Reshaping a minibinder against a bacterial dehydratase

The starting design was a 92-residue minibinder that set its second and third helices against loops of a bacterial dehydratase.

Target: MTLWFDDLTVGRAWSGASRTVTEADVDGFAELTWDRFPLHTSEEFAKRTAFGTRIAHGLLGLAFAHGLMWANTHELDDSVIAFIGIRDWKFLGPIYFGDTMRVEYEVVEQRRSTTKPDRGVIEFAVRVINQHGDVVQQGVKTMLIGSEKQ

Starting design: SLKSLFNFLDRFVKENPSFKQLYYIILASSDPESDRLSRLTLSNLVRFFENMLKIVGDKLSPEDREYAEDMLKKLREYKKEVGDKGEVKVKF

This is the structural model for those sequences.
């Protein structure tokens, strides 16, 4: 069932989909993005760091969080007009290979367009949480969401 | 105090740049003026000190090694204490 702008009231929240981060995911992200920094790609290099082993890219965590939100309920598939921004995204902890990430997200702003009343801005506070319950990343996703047509 | 811990870490990472990334994550996720640490920050600190001792422990001065070993023991105890409470008050 589609959620439209008026359904996305402040405080509406979701918890949901999870994904285990694999070596193949990280290797693929490194090859796709060309971010091949040895902390992500070389165990020999990474074992000499404070992390003691390879970690996923911070940006991979953000990308997976977005994908996990999108895959969770599909309630926004028809109502999103545009993904217009990310603000205050923080990388609070590492993501190790084999970690399982899940997302929690909540509407923190609902602001109707003053010039186009058939839409508005929704901001989602997003938390990326590992298998231990630690919030390893968090931030705000800003979306332009349509109103239900009559 | 949390200030003395962070002063030690700051001095250490100047000599050991391979530890800088986790140090900056710890800084970004903590308030040195607070007396409280989160489970996540405690986990990061424990890993930091464990790898410090494993990787460069034999190169530390006796004073620094003793401090690091003592701090690791305290951090592990606080990490156990915090459980799923989210934060715990610490005293070093």
């Amino acid at each position: 069932m589609t959620l439209w702008f008026d359904d996305l009231t402040v405080g509406r929240a979701w918890s949901g989909a999870s994904r285990t981060v694999t070596e193949a995911d990280v290797d693929g992200f490194a090859e796709l993005t060309w971010d091949r920094f040895p902390l992500h790609t070389s165990e020999e290099f990474a074992k000499r760091t404070a992390f003691g082993t390879r970690i996923a890219h911070g940006l991979l965590g953000l990308a997976f969080a977005h994908g996990l939100m999108w895959a969770n309920t599909h309630e926004l598939d028809d109502s999103v007009i545009a993904f217009i921004g990310i603000r205050d995204w923080k990388f609070l902890g590492p993501i190790y290979f084999g970690d399982t990430m899940r997302v929690e997200y909540e509407v923190v702003e609902q602001r109707r367009s003053t010039t186009k009343p058939d839409r508005g801005v929704i901001e989602f506070a997003v938390r990326v949480i590992n298998q231990h319950g630690d919030v390893v990343q968090q931030g705000v996703k800003t979306m332009l969401i349509g109103s239900e047509k009559q | 105090s949390l200030k003395s811990l962070f002063n030690f870490l700051d001095r250490f990472v100047k000599e050991n740049p391979s530890f800088k990334q986790l140090y900056y994550i710890i800084l970004a996720s903590s308030d040195p003026e607070s007396d409280r640490l989160s489970r996540l920050t405690l986990s990061n600190l424990v890993r930091f000190f464990e790898n410090m001792l494993k990787i460069v422990g034999d190169k530390l001065s006796p004073e620094d090694r003793e401090y690091a070993e003592d701090m690791l023991k305290k951090l592990r105890e606080y990490k156990k204490e915090v459980g799923d409470k989210g934060e715990v008050k610490v005293k070093f």

On the binder's second helix, F19, Q21, L22 and I25 gathered around target A50 and F51. On the third, F48 also met target A50, L40 lay against target L92, G93 and D134, and R39, R47 and N51 made hydrogen bonds.

All structures and effects described here were computed, not measured. Each trial made swaps in the binder and was compared with the reference, the best design up to then. Swaps were carried forward only when a trial became the new reference.

Trial 1 was R39Q/N51Q/I55D. Binder R39 had bonded to the backbone of target H132 and G133 and formed a salt bridge with D134. Binder N51 had bonded to target A50's backbone, and I55 had touched target R48. When introduced, the swaps were predicted to impair binding severely. No reliable pose emerged, so the cause could not be traced.

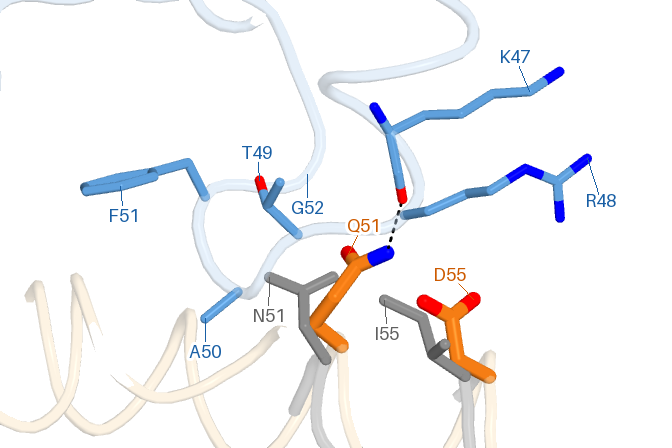
N51Q and I55D near target K47 to G52, with old side chains gray, new ones orange and target residues blue. These views use one predicted model apiece and draw its polar contacts as dashes; the text follows the consensus of the predictions, so the two can differ.

Trial 2, R39G/R47Y, changed binder R39 along with R47, which had hydrogen-bonded to target Y96 and the backbone of F51. The predicted interface was far worse than the reference's. The placement was uncertain, though losing both arginines' polar links may have contributed.

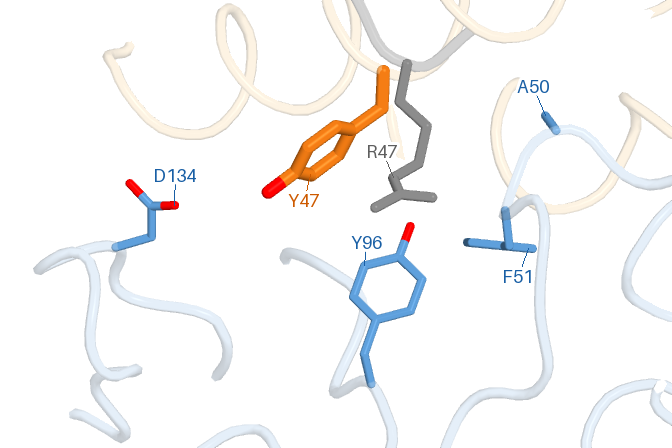
R47Y beside target A50, F51 and Y96.

Trial 3 was S18R/L22A/R39K. Besides R39, it altered binder S18, bonded to the backbone of target R48 and A50, and L22, which rested on target A50 and F51. The binder ended up binding worse in the prediction. There was no dependable pose, but alanine would plausibly cover less of that greasy patch.

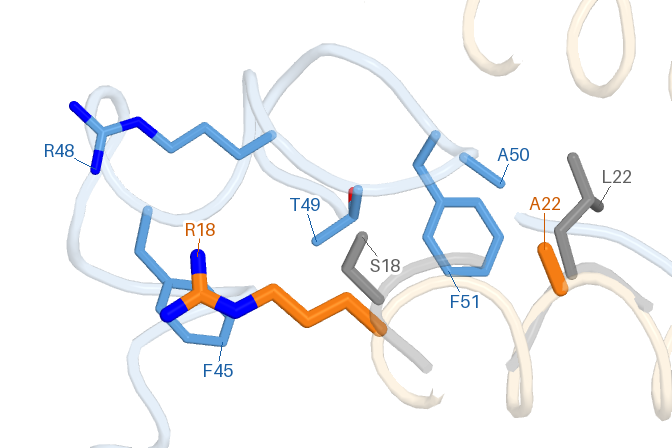
S18R and L22A near target F45, R48, A50 and F51.

Trial 4, S18D/R39E, put acids at the binder positions facing target R48 and D134. With these in the sequence, predicted affinity was much lower. The pose was unresolved, though glutamate might be repelled by target D134.

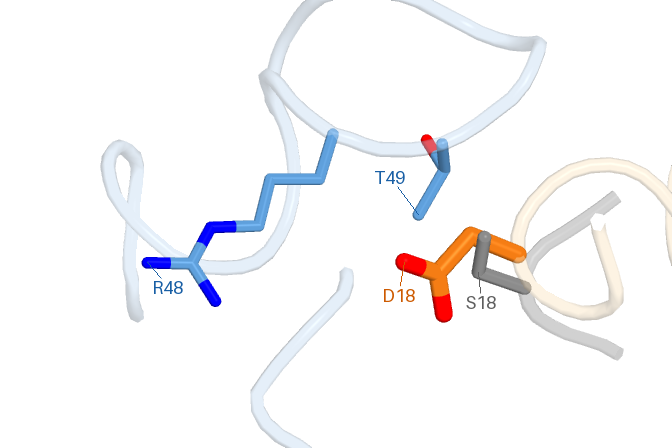
S18D beside target R48 and T49.

Trial 5 was Q21Y/L40R/N44Y. Binder Q21 had touched target F51, L40 had met target L92, G93 and D134, and N44 had grazed target L92 to P94. For predicted binding, the combination was harmful. No trustworthy pose was available to explain why.

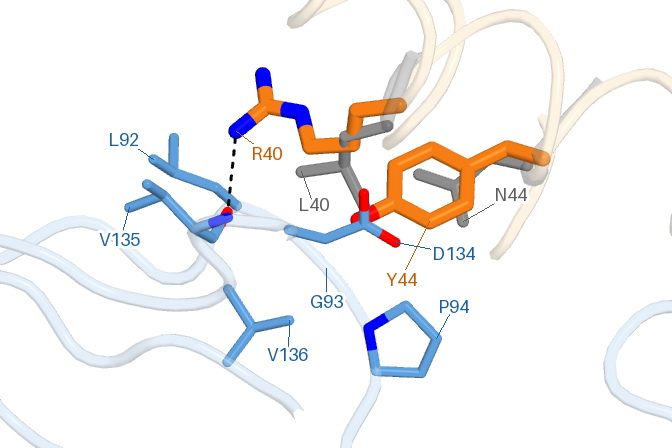
L40R and N44Y near target L92, G93, P94 and D134.

Trial 6 was L22M/A28N. Binder L22 had lain against target A50 and F51, while A28 had no steady contact. The pair was predicted to improve binding and became the reference. M22 kept the same partners and N28 brushed target L92. Binder S29 gained contact with target L92, and S18 with target T49, although its backbone bond to A50 disappeared. Flexible methionine may have let the helix settle better, but neither swap was tested alone.

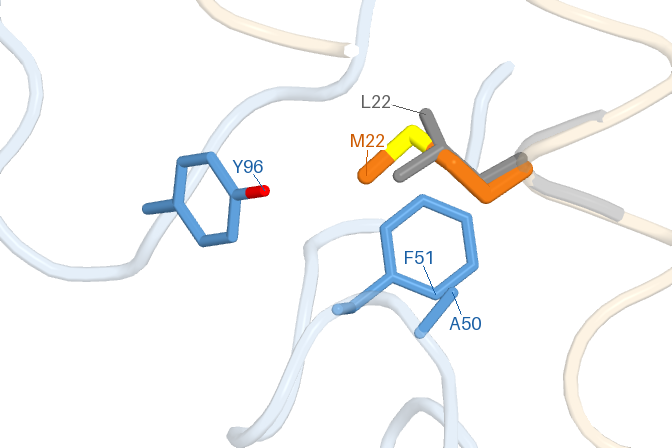
L22M beside target A50, F51 and Y96.

Trial 7, F19M/N28L, replaced the binder's ring on target A50 and its light touch on target L92. The modelled interface was worse than the reference's. M19 still met target A50 and L28 leaned on target L92, but binder S18 and S29 lost their recently gained contacts. A better local contact may have come at its neighbours' expense.

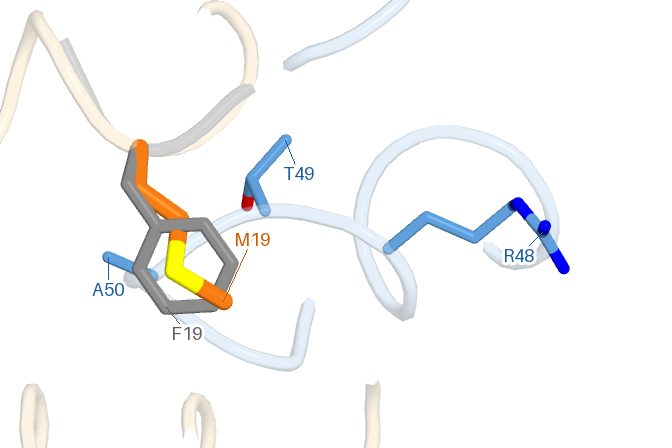
F19M beside target R48, T49 and A50.

Trial 8 was Q21V/R47Y. Both binder residues had touched target F51, with R47 bonding to its backbone and to Y96. The binder was expected to bind worse. V21 kept its contact, whereas Y47 lay against target Y96 with neither bond, suggesting that a ring was a poor substitute here.

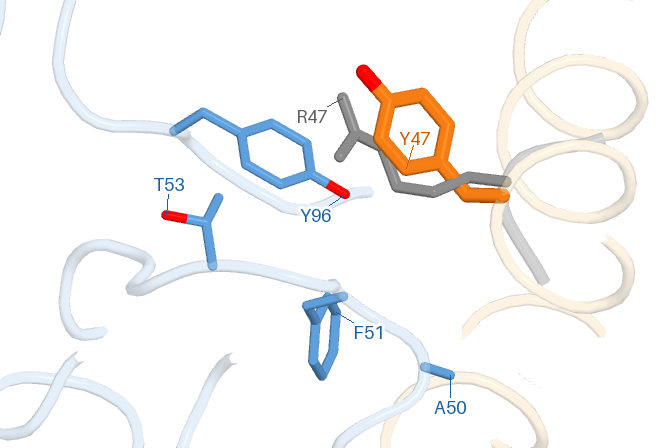
R47Y near target F51, T53 and Y96.

Trial 9, I25N/R47Y, paired the same tyrosine swap with a change to binder I25, another neighbour of target F51. Computed affinity fell sharply. No pose was convincing, but a small polar amide probably suited that aromatic surface poorly.

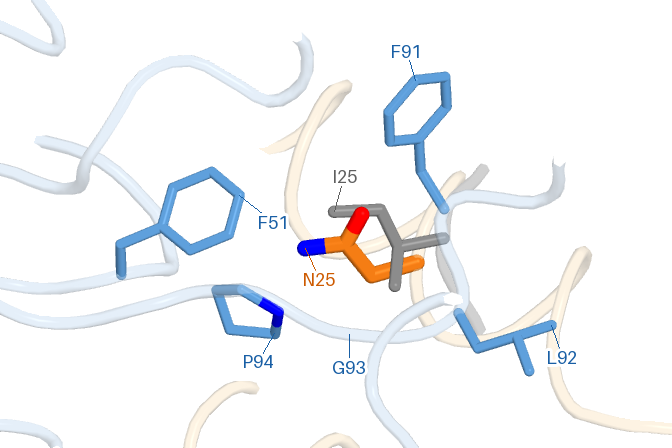
I25N near target F51 and F91 to P94, with the variant laid onto the earlier design's pose.

Trial 10 was I25M/I55N. Binder I25 had contacted target F51, and I55 target R48. For predicted binding, the pair was beneficial, and it became the reference. M25 now spanned target F51, G93 and P94, while N55 stayed against target R48 and bonded to K47's backbone. Either methionine's longer reach or the amide's new hydrogen bond could explain the gain.

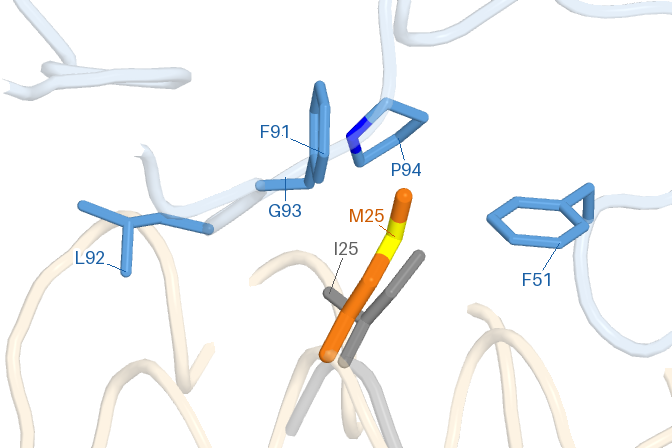
I25M beside target F51, G93 and P94.

Trial 11, R39F/R47K/N55K, changed the binder's links to target H132 and D134, to F51 and Y96, and to K47, respectively. The swaps were predicted to impair binding greatly. K55 preserved the backbone bond, but F39 merely rested against target D134, and the binder's K47 only skimmed target A50, F51 and Y96. The uncompensated loss of polar links was a likely cause.

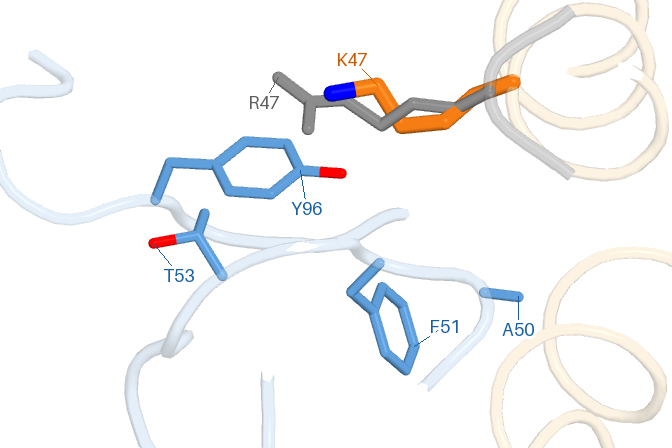
R47K near target A50, F51 and Y96.

Trial 12, N51L/N55R, replaced the binder amides bonded to the backbone of target A50 and K47. The computed interface was far poorer than the reference's. R55 kept its bond, while L51 touched target A50 without one. Binder N28 gained a bond to target F91's backbone, but S18 and F19 lost contact with target T49. Leucine may have left a backbone group without a partner.

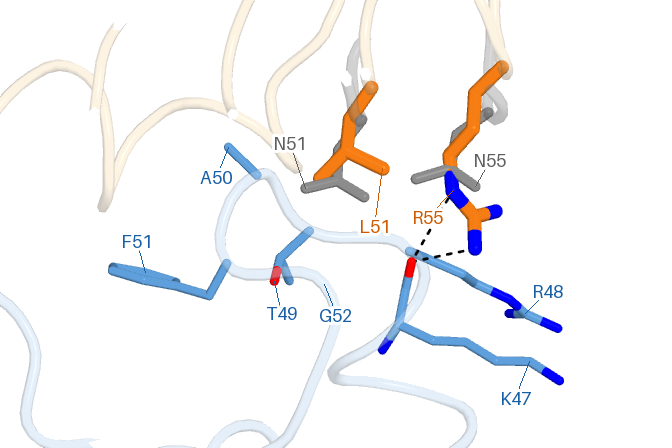
N51L and N55R along target K47 to G52.

Trial 13, R39A/N51V, altered the binder's links to target H132, D134 and A50. The binder ended up binding much worse in the model. A39 made no steady contact, V51 touched target A50 without bonding, and contacts with target T49 and G93 were lost. Neither new side chain can hydrogen-bond, which probably loosened the fit.

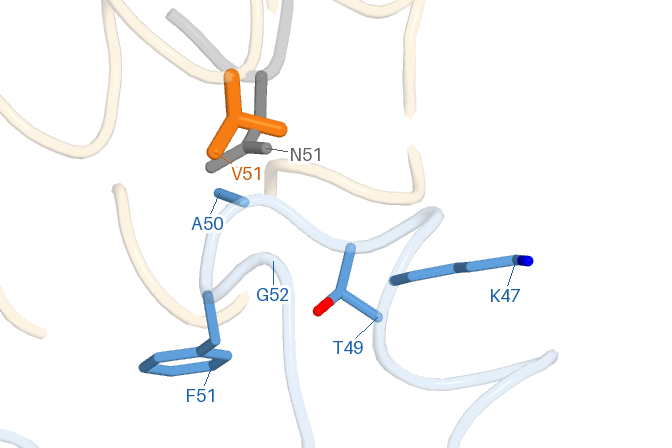
N51V near target T49, A50 and F51.

Trial 14 was F19A/Q21K. Binder F19 had covered target T49 and A50, and Q21 had met target F51. With these swaps, predicted affinity was lower. K21 reached target L39 as well as F51, but A19 scarcely touched target A50. The extra reach apparently did not repay the missing ring.

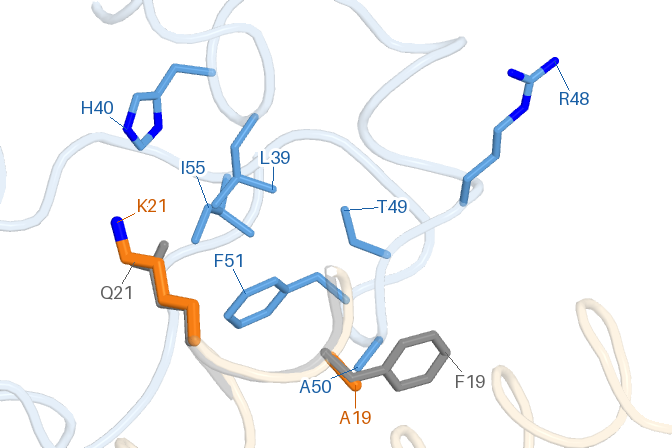
F19A and Q21K near target L39, T49, A50 and F51.

Trial 15 was S18T/R39H/R47V. Binder S18 had bonded to target R48's backbone, R39 to target H132 and D134, and R47 to target F51 and Y96. For predicted binding, the set was inconsequential, and the reference stayed. V47 only touched target F51, but H39 hydrogen-bonded to target D134. T18 kept serine's bond and added a backbone bond to target A50, while binder S29 and L40 gained bonds to target L92 and D134. These gains may have offset the losses, so neither arginine appeared indispensable.

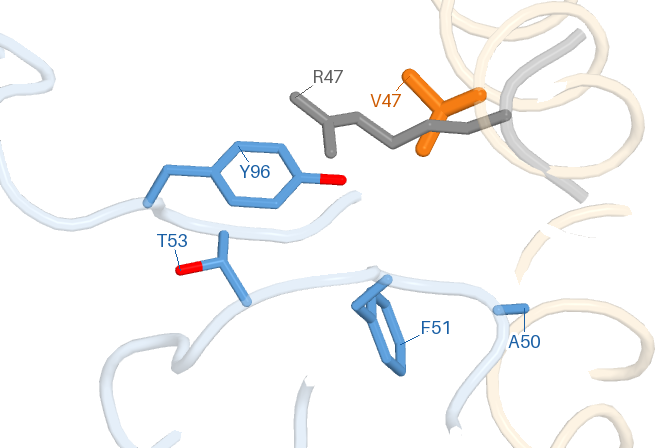
R47V near target A50, F51 and Y96.

Trial 16, R47I/N51E, changed the binder residues bonded to target F51, Y96 and A50. Together they were predicted to impair binding heavily. I47 made only glancing contacts, and E51 lay against target A50 and G52 without bonding. Unlike asparagine, charged glutamate cannot donate a hydrogen bond to a backbone carbonyl, which may have mattered.

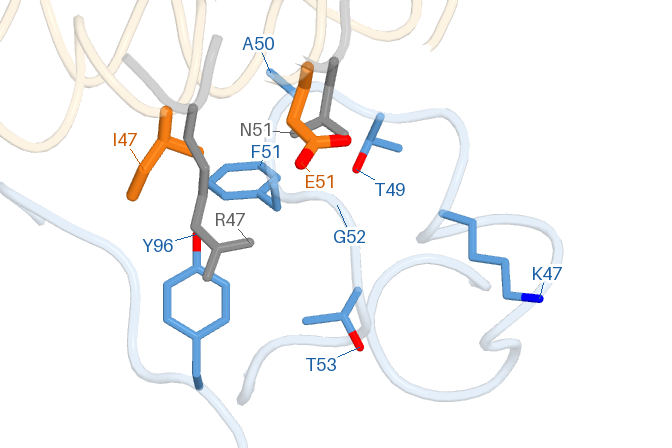
R47I and N51E near target A50, F51, G52 and Y96.

Trial 17 was S18L/S29N/D35P. Binder S18 had bonded to target R48 and touched T49, S29 had met target L92, and D35, in a loop, had no steady contact. The predicted interface was better than the reference's, and this design took its place. L18 gave up the bond but nestled against target F45, R48 and T49. N29 stayed on target L92, and P35 made no lasting contact. Added nonpolar contact is a plausible reason, though proline may also have stiffened the loop.

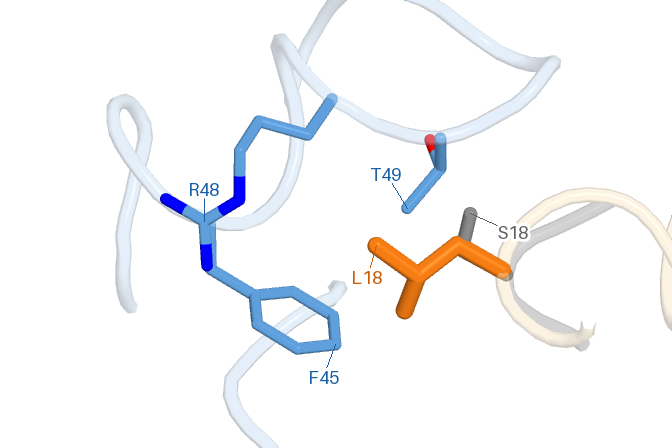
S18L beside target F45, R48 and T49.

Trial 18, L2M/N7D/R36Y, changed binder residues with no steady target contact. The binder was expected to bind about as well as before, and the reference stayed. The new residues also remained off the interface, which probably explains the result.

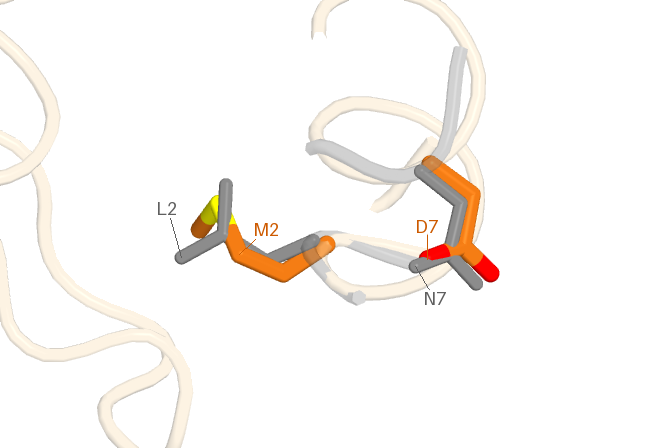
L2M and N7D, with no target residue close enough to be drawn.

The best design overall came from trial 17 and carried S18L/L22M/I25M/A28N/S29N/D35P/I55N. It had a confidently modelled interface and was predicted to bind far better than the start.

Final design: SLKSLFNFLDRFVKENPLFKQMYYMILNNSDPESPRLSRLTLSNLVRFFENMLKNVGDKLSPEDREYAEDMLKKLREYKKEVGDKGEVKVKF

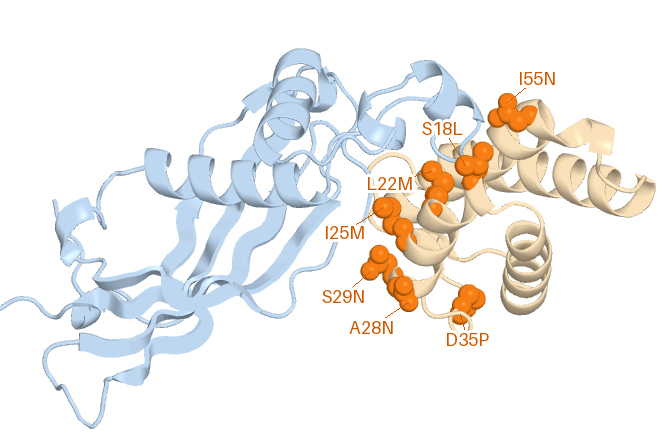
The whole final complex, with the target pale blue, the binder pale orange and side chains that differ from the start as orange spheres.

Against this target, the predictions favor nonpolar cover from the binder's second helix: leucine at 18 against target F45, R48 and T49, phenylalanine at 19 over T49 and A50, and methionines at 22 and 25 around F51, the latter reaching L92 to P94. Binder Q21, N29, L40 and F48 complete that surface.

On the third helix, they favor hydrogen-bond donors: asparagines at 51 and 55 for the backbone of target A50 and K47, arginine at 47 for target F51 and Y96, and arginine at 39 for target H132 and D134. Histidine at 39 with valine at 47 was tolerated alongside T18, where other bonds formed.

The predictions argue against replacing binder N51 or F19, putting tyrosine at 47, or placing charged side chains at 18 or 55. Because swaps always came in groups, these preferences remain inferences about each position.